Study Questions: A Nanobody for Coenzyme PQQ Synthesis Protein D

The target is coenzyme PQQ synthesis protein D from Metabacillus litoralis.

Target sequence: MKQITLQSVITGKKEIVAADMDGETVMMGIETGKYYNLGKMGGVIWTLVEQPVSVEAVIEQLLGKYEVTRRQCEEEVLSFLNSLDKEGLLEVQ
Starting nanobody, numbered, like the target, straight along the chain shown: QVQLQESGGGLVQAGGSLRLSCAASGSILRKAFMGWYRQAPGKQREFVAISARDYIRYAGSVKGRFTISRDNAKNTVYLQMNSLEPEDTAVYYCNVGIRYDQYWGQGTQVTVSA

Predicted complex (target, then binder):
């Protein structure tokens, strides 16, 4: 499996339903019936990947909204996206 | 822990109707993803219907024939199955996702004879 990098272009898979429950984004894979809780920040990232987007662009948008260092944001976003990819929730170009 | 108990399955002739029930322990169904999945012998489990807050979705093969609904006072989700066909024969499973946990029922057999 290919590692996701800052230059990767990614999209969330379409066979997922998501809803807000008490401020956290929860998702269910329609075909699999698997349930995921992404939390608050994970939900923001999920919205950003509805259309194909580079990881770097996702990071730039998060840096514009949150007071975090670039290094911290990159590490957390890459870790989160790799977790989604391991679950089969992303398309990586 | 959430416990799920399906009921309402059985044998029915093609064209008939059944209503499946899935009773959940506690009063938590308002805050849950609720779904129905089915598995026929030798086949992979497949999606039938899902309900969450303002969202309801059906598999194409059952759209217009099946209806998912909830009774939050009884903490129960239902699947009304009309115009049943032999290809609807399967074990039907209730699925509940809430906060950080997911639960599956034991399944109820539905058999549709020609």
């Amino acid at each position: 499996m290919k590692q996701i990098t800052l230059q990767s272009v990614i999209t969330g898979k379409k066979e997922i339903v998501a809803a807000d429950m008490d401020g956290e984004t929860v998702m269910m894979g329609i075909e699999t019936g698997k349930y995921y809780n992404l939390g608050k920040m994970g939900g923001v990232i999920w919205t950003l990947v509805e259309q194909p987007v580079s990881v770097e662009a996702v990071i730039e948008q998060l840096l514009g909204k949150y007071e975090v260092t670039r290094r911290q944001c990159e590490e957390e976003v890459l870790s989160f996206l790799n977790s989604l990819d391991k679950e089969g929730l992303l398309e990586v170009q | 822990q959430v416990q799920l108990q399906e009921s309402g399955g059985g044998l029915v002739q093609a064209g008939g109707s059944l209503r499946l029930s899935c009773a959940a322990s506690g009063s938590i169904l308002r805050k849950a993803f609720m779904g129905w999945y089915r598995q026929a012998p030798g086949k992979q489990r497949e999606f039938v219907a899902i309900s969450a807050r303002d969202y309801i979705r059906y598999a194409g093969s059952v759209k217009g024939r099946f209806t998912i609904s909830r009774d939050n006072a009884k903490n129960t989700v239902y699947l009304q199955m009309n115009s049943l066909e032999p290809e609807d024969t399967a074990v039907y499973y209730c699925n509940v996702g809430i906060r950080y946990d997911q639960y599956w029922g034991q399944g109820t057999q539905v058999t549709v004879s020609a």

Every structure, contact and ranking below is computed; none has been measured.

1. Trial 1. Problem: The starting design is the first baseline. In its CDR1 loop, isoleucine 28 to asparagine swaps a greasy side chain for a polar one. Ile28 has no steady contact with the target. How does the variant rank?
Solution: It ranks worse, and the baseline stays. The model is not sure enough of the variant's pose for new contacts to be read. Since Ile28 touches nothing steadily, the contacts do not explain the drop.

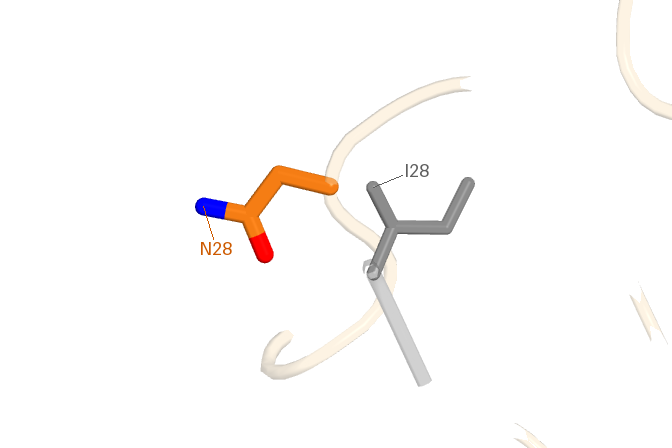
Close-up of isoleucine 28 to asparagine, laid onto the earlier pose, with the old side chain gray and the new one orange; no target residue (blue) is close enough to be drawn. Dashes in these pictures mark polar contacts in a single prediction; some don't hold up in repeat predictions, and the text doesn't count them.

2. Trial 2. Problem: Three changes come together: arginine 53 to glycine in CDR2, and aspartate 101 to glutamate and glutamine 102 to leucine in CDR3. Arg53 forms a salt bridge with the target's Asp20 and hydrogen-bonds to its backbone. Asp101 only grazes the target's Tyr35. Gln102 packs against Tyr35, and its side chain hydrogen-bonds to the backbone of the target's Gly33. What do the three do together?
Solution: Almost nothing: the variant ranks about level, so the baseline is kept. Gly53 has no steady contact, Glu101 still only grazes Tyr35, and Leu102 keeps the packing on Tyr35 without the hydrogen bond. Polar contacts are lost at no visible cost, but with three changes at once, one may be masking another.

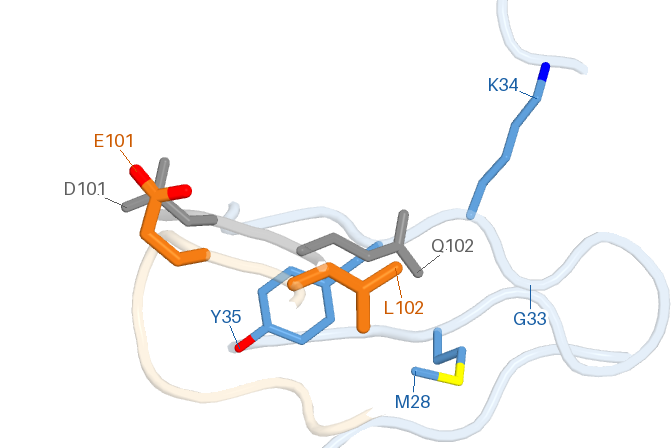
Close-up of glutamine 102 to leucine and aspartate 101 to glutamate, with the target's Met28, Gly33, Lys34 and Tyr35.

3. Trial 3. Problem: In CDR3, tyrosine 100 to phenylalanine removes a single hydroxyl group. Tyr100 hydrogen-bonds to the target's Glu24 and packs on its Asn37. Does the hydroxyl matter?
Solution: The variant ranks worse, and the baseline is unchanged. Its pose is too uncertain to list new contacts. A likely reason is that phenylalanine, though similar in size and also aromatic, cannot make the hydrogen bond to Glu24.

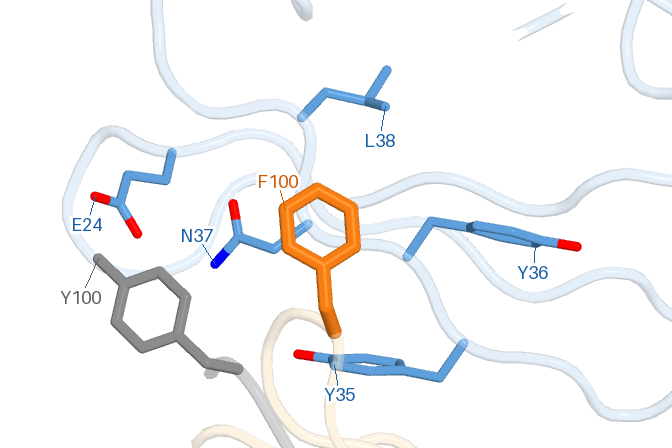
Close-up of tyrosine 100 to phenylalanine, laid onto the earlier pose, with the target's Glu24, Tyr35, Tyr36, Asn37 and Leu38.

4. Trial 4. Problem: Two CDR3 changes are paired: glycine 97 to alanine and aspartate 101 to glycine. Both old residues only graze the target's Tyr35. What happens when one position gains a methyl group and the other loses its charged side chain?
Solution: This pair ranks better and becomes the new baseline. Ala97 now packs on Tyr35, and the backbone of Gly101 hydrogen-bonds to the same residue. Nearby, Arg99 gains packing on the target's Met21 and Glu24, while Phe33 loses its packing on Tyr35 and Tyr100 its packing on Asn37. The small nonpolar surface of alanine probably suits Tyr35, but the trial cannot divide the gain between the two changes.

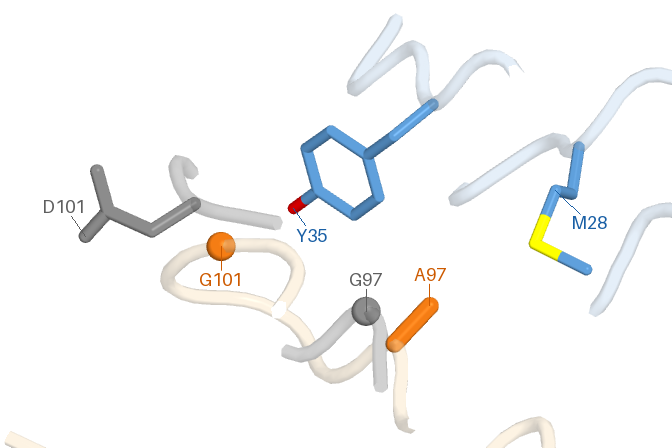
Close-up of glycine 97 to alanine and aspartate 101 to glycine, with the target's Met28 and Tyr35.

5. Trial 5. Problem: The new alanine is now tested: alanine 97 to proline. Ala97 packs on the target's Tyr35. Can proline, also nonpolar, take its place?
Solution: No; the variant ranks far worse and is dropped. No reliable pose emerges, so there are no new contacts to compare. Proline's ring stiffens the backbone, which may not suit the shape this loop needs.

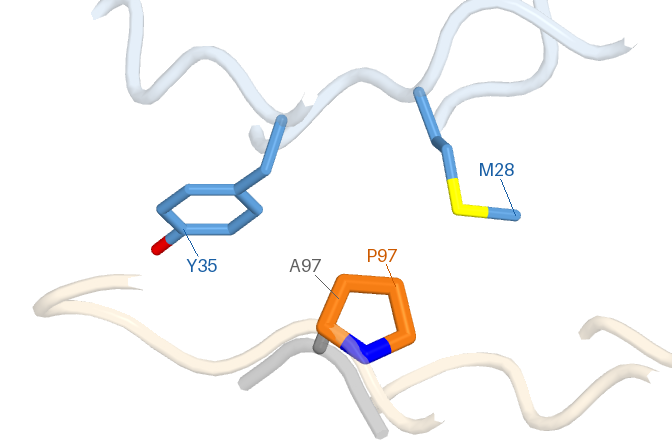
Close-up of alanine 97 to proline, with the target's Met28 and Tyr35.

6. Trial 6. Problem: Three CDR3 changes arrive at once: alanine 97 to threonine, arginine 99 to serine and glycine 101 to arginine. Ala97 packs on the target's Tyr35, and Gly101 hydrogen-bonds to it through its backbone. Arg99 packs on the target's Met21 and Glu24, forms a salt bridge with Glu24, and makes backbone hydrogen bonds to Tyr35 and Asn37. How does the set fare?
Solution: Far worse, so the baseline stands. The predicted pose is again too doubtful to read. Serine has no charge with which to pair with Glu24, which may contribute, but the three effects cannot be separated.

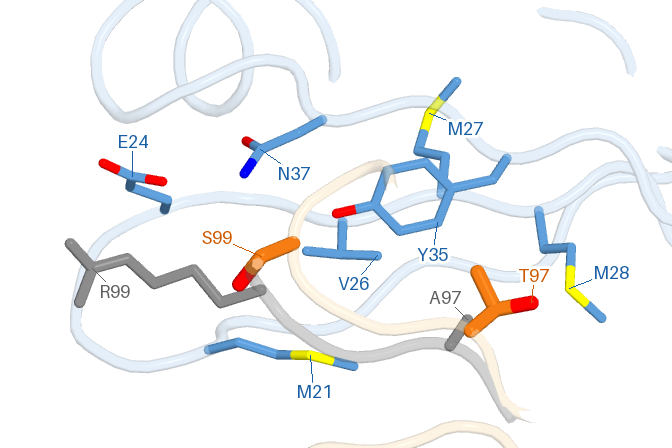
Close-up of arginine 99 to serine and alanine 97 to threonine, laid onto the earlier pose, with the target's Met21, Glu24, Val26, Met27, Met28, Tyr35 and Asn37.

7. Trial 7. Problem: Back in CDR1, isoleucine 28 to aspartate puts a negative charge where trial 1 placed a neutral polar group. Ile28 still has no steady contact with the target. Does the charge change the result?
Solution: This time the variant ranks better, and it becomes the baseline. Yet Asp28 has no steady contact either, so the contacts do not explain the gain. Polarity alone is not enough, since asparagine ranked worse; charge may matter, but how is unclear.

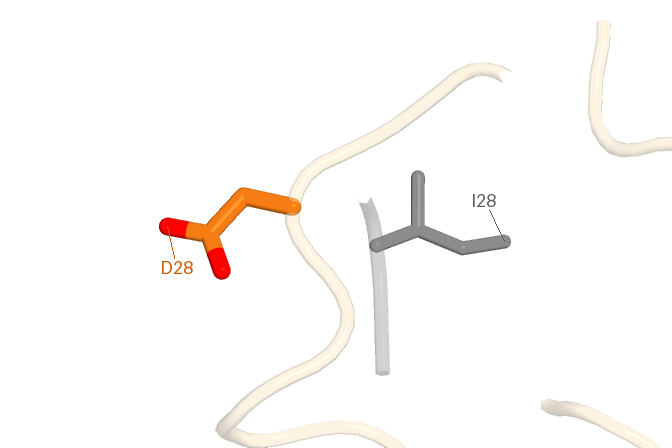
Close-up of isoleucine 28 to aspartate; no target residue is close enough to be drawn.

8. Trial 8. Problem: Glutamine 102 to leucine is now tried alone. Gln102 hydrogen-bonds through its side chain to the backbone of the target's Gly33 and packs on Tyr35. What does losing the polar group cost?
Solution: The ranking hardly moves, and the baseline is retained. Leu102 packs on the target's Met28 and Tyr35, and the binder's Arg57 gains packing on the target's Ile30. The added nonpolar contact may offset the lost hydrogen bond.

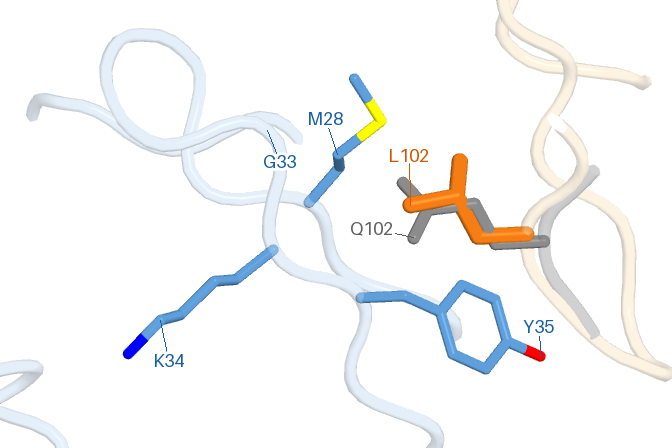
Close-up of glutamine 102 to leucine, with the target's Met28, Gly33, Lys34 and Tyr35.

9. Trial 9. Problem: In CDR1, phenylalanine 33 to serine replaces a large aromatic ring with a small polar side chain. Phe33 packs on seven target residues: Val17, Ala18, Ala19, Met21, Val26, Met27 and Met28. What follows?
Solution: The variant ranks far worse, leaving the baseline as it was. The model no longer settles on a trustworthy pose. Serine is probably too small and too polar to cover this nonpolar patch.

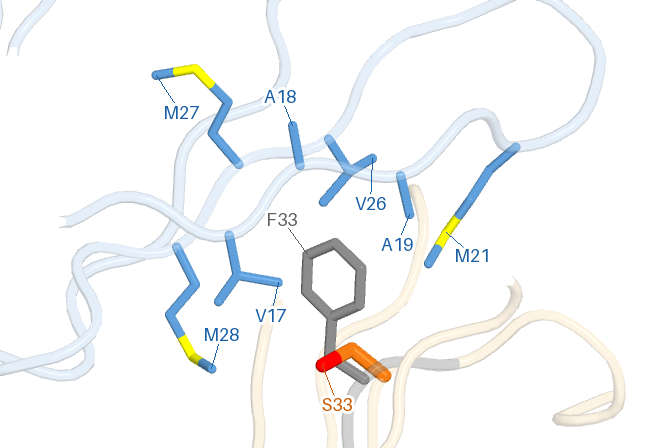
Close-up of phenylalanine 33 to serine, with the target's Val17, Ala18, Ala19, Met21, Val26, Met27 and Met28.

10. Trial 10. Problem: Two CDR3 changes are combined: arginine 99 to alanine and glycine 101 to tyrosine. Arg99 packs on the target's Met21 and Glu24, forms salt bridges with Asp22 and Glu24, and makes backbone hydrogen bonds to Tyr35 and Asn37. Gly101 makes a backbone hydrogen bond to Tyr35. Can the pair replace them?
Solution: It cannot; the ranking falls far below the baseline, which remains. Ala99 keeps only the backbone hydrogen bond to Tyr35, and Tyr101 merely grazes that residue. Tyr100 regains its contacts with Glu24 and Asn37, but Phe33 loses Met21, and both Tyr37 and Ile50 lose Met28. Losing the positive charge beside two acidic residues is a plausible cause, though the bulk added at 101 may share the blame.

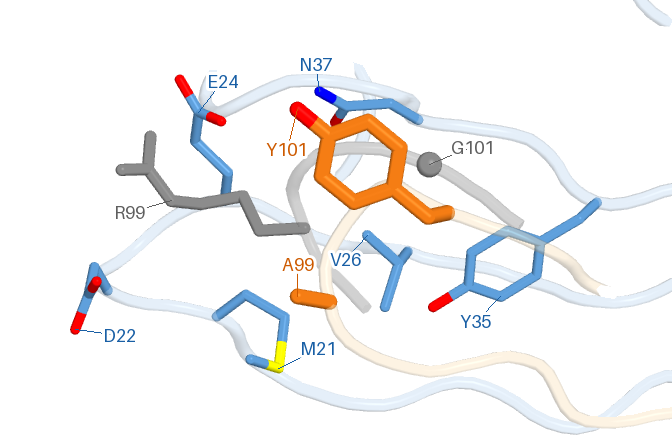
Close-up of arginine 99 to alanine and glycine 101 to tyrosine, with the target's Met21, Asp22, Glu24, Val26, Tyr35 and Asn37.

11. Trial 11. Problem: Leucine was tolerated at position 102, so what of glutamine 102 to tyrosine? Gln102 still hydrogen-bonds to the Gly33 backbone and packs on the target's Tyr35.
Solution: Tyrosine ranks far worse, and the baseline holds. Tyr102 packs on Tyr35 but loses the hydrogen bond to Gly33. Leucine lost that bond too without a clear penalty, so the larger size of tyrosine is the likelier problem.

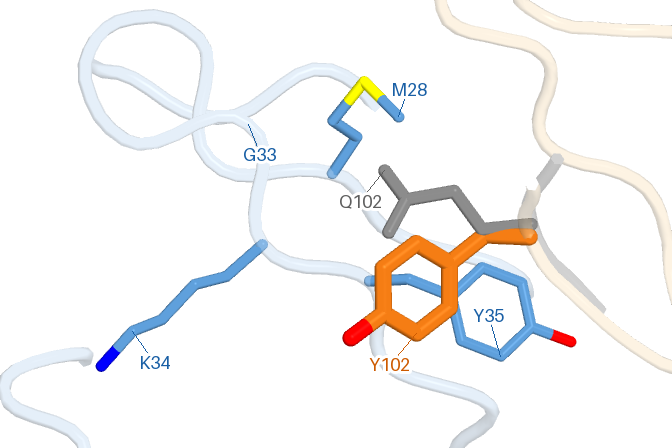
Close-up of glutamine 102 to tyrosine, with the target's Met28, Gly33, Lys34 and Tyr35.

12. Trial 12. Problem: Glycine 101 to leucine tests a bulkier residue here by itself. Gly101 offers the target's Tyr35 a backbone hydrogen bond. Does a nonpolar side chain add anything?
Solution: The result is far worse, with no change of baseline. Leu101 only grazes Tyr35 and loses the hydrogen bond, as does the backbone of Ile98. Phe33 gains Tyr35 but loses Met21; Tyr100 gains Asn37, while Arg99 loses its packing on Glu24. The side chain's size probably disturbs the loop.

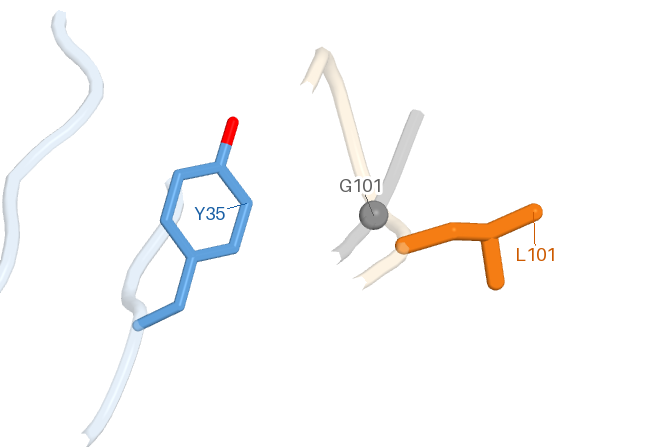
Close-up of glycine 101 to leucine, with the target's Tyr35.

13. Trial 13. Problem: Phenylalanine 33 to leucine keeps the CDR1 position nonpolar but gives up the ring. Phe33 packs on the target's Val17, Ala18, Ala19, Met21, Val26, Met27 and Met28. Is a greasy side chain sufficient?
Solution: Not fully: the variant ranks worse, and the baseline stays in place. Leu33 packs only on Val17 and Ala19. Its smaller, non-aromatic side chain probably covers less of the patch.

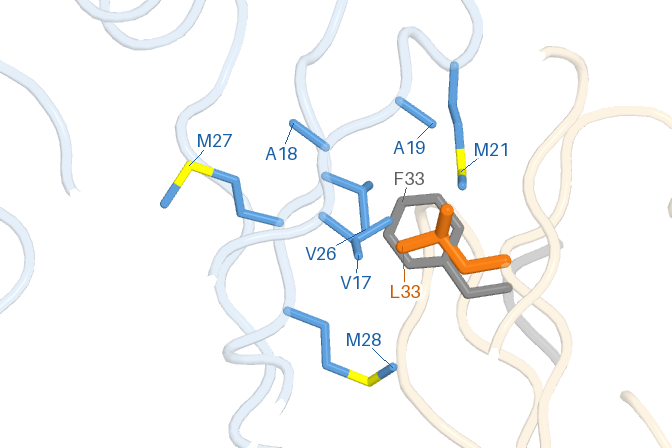
Close-up of phenylalanine 33 to leucine, with the target's Val17, Ala18, Ala19, Met21, Val26, Met27 and Met28.

14. Trial 14. Problem: Phenylalanine 33 to valine shortens the side chain further, facing the same seven target residues. How does it compare?
Solution: Valine ranks far worse, and the baseline survives. Of the seven packing contacts, only the one with Met28 remains. Valine is nonpolar but probably too small to fill the space.

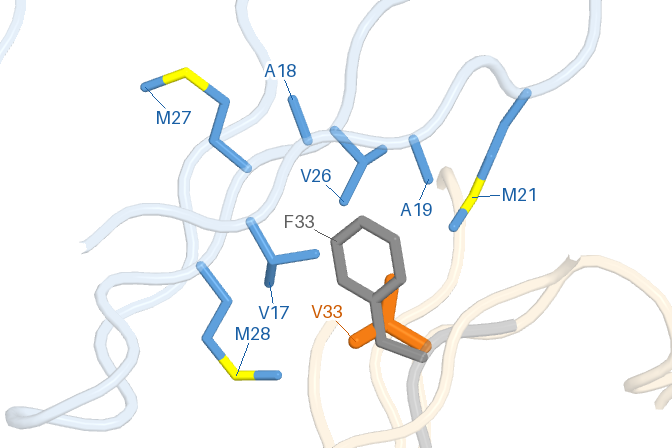
Close-up of phenylalanine 33 to valine, with the target's Val17, Ala18, Ala19, Met21, Val26, Met27 and Met28.

15. Trial 15. Problem: Three changes are made together: alanine 52 to valine in CDR2, and asparagine 95 to valine and isoleucine 98 to threonine in CDR3. Ala52 grazes the target's Val17, Asn95 grazes its Met28, and the backbone of Ile98 hydrogen-bonds to its Tyr35. What is the combined effect?
Solution: The trio ranks better and is carried forward as the baseline. Val52 packs on the target's Ala19, Val95 packs on Met28, and Thr98 keeps the backbone hydrogen bond. Arg57 gains packing on Ile30, while Arg99 loses its packing on Met21 and Glu24. The two valines probably help by adding nonpolar surface, but no single change can be credited.

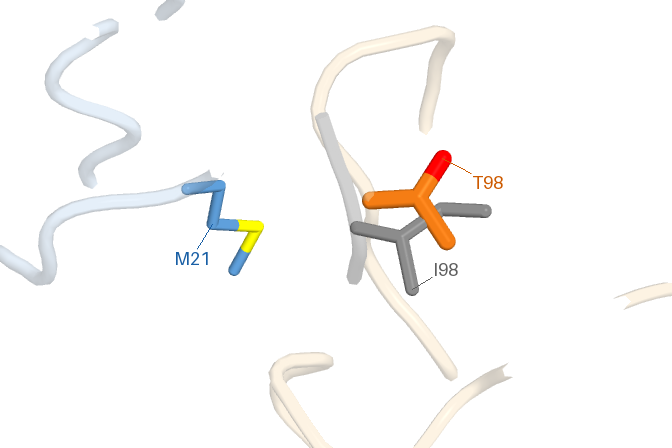
Close-up of isoleucine 98 to threonine, with the target's Met21.

16. Trial 16. Problem: Threonine 98 to isoleucine reverses one of those changes, alongside glutamine 102 to leucine. Thr98 makes a backbone hydrogen bond to the target's Tyr35; Gln102 packs on Tyr35 and hydrogen-bonds to the Gly33 backbone. Where does this pair land?
Solution: It ranks worse, so the baseline is not replaced. Ile98 keeps its backbone hydrogen bond, and Leu102 keeps only the packing. Ile50 gains Ile30 and Arg99 regains Met21 and Glu24, but Val95 loses Met28. Leucine 102 alone made little difference earlier, which hints that threonine 98 helps, but the pairing leaves this open.

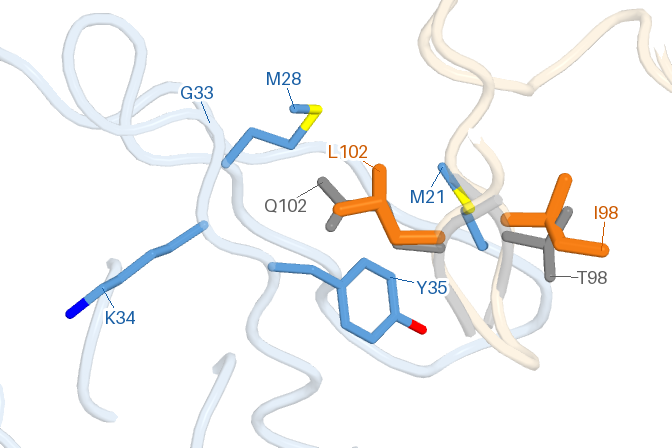
Close-up of glutamine 102 to leucine and threonine 98 to isoleucine, with the target's Met21, Met28, Gly33, Lys34 and Tyr35.

17. Trial 17. Problem: Glycine 101 to tryptophan places the largest aromatic side chain where the backbone hydrogen-bonds to the target's Tyr35. Can the ring make up for that bond?
Solution: It ranks far worse, and the baseline stays. Trp101 only grazes Tyr35. Arg99 regains Met21 and the backbone of Tyr100 hydrogen-bonds to Tyr35, but Val95 and Ala97 both lose their packing on Met28. Bulk again looks like the likely fault.

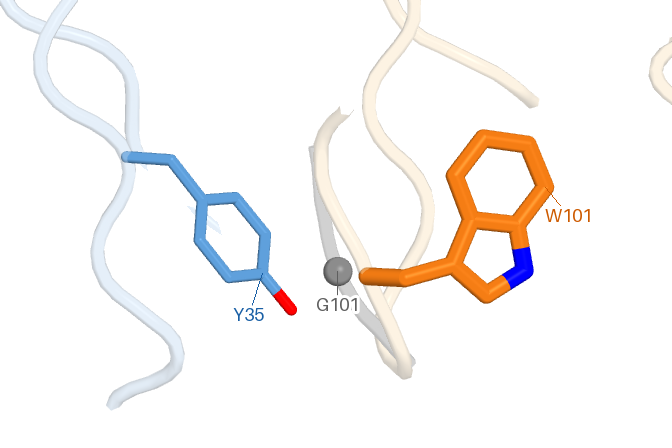
Close-up of glycine 101 to tryptophan, with the target's Tyr35.

The best design is therefore the one from trial 15, which also contains the changes from trials 4 and 7. It ranks far better than the starting design, and its predicted interface is confident.

Final design: QVQLQESGGGLVQAGGSLRLSCAASGSDLRKAFMGWYRQAPGKQREFVAISVRDYIRYAGSVKGRFTISRDNAKNTVYLQMNSLEPEDTAVYYCVVATRYGQYWGQGTQVTVSA

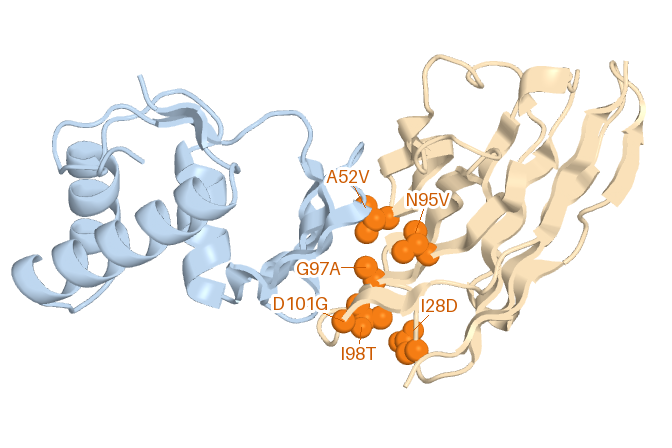
The whole final complex, with the target pale blue, the binder pale orange, and the side chains that differ from the start shown as orange spheres.

What does this target want from a binder? The predictions favor a large aromatic side chain at position 33, set against the nonpolar patch from Val17 to Met28; leucine, valine and serine all rank lower. Small nonpolar residues at 52 and 95 appear to extend that contact, though they were tested only together with threonine 98.

Position 99 appears to need a positive charge, facing the target's Asp22 and Glu24; both trials without it rank far worse, though other changes came with them. Tyrosine is favored over phenylalanine at 100.

Beside the target's Tyr35, the predictions favor alanine at 97 and glycine at 101. Proline at 97 is best avoided, as are leucine and tryptophan at 101; arginine and tyrosine at 101 also did badly, but only in combinations. Position 102 accepts glutamine or leucine, but not tyrosine.

Two points remain open. Aspartate is favored at 28 and asparagine is not, without a contact to say why. Arginine 53 may be dispensable, but its removal was never tested alone.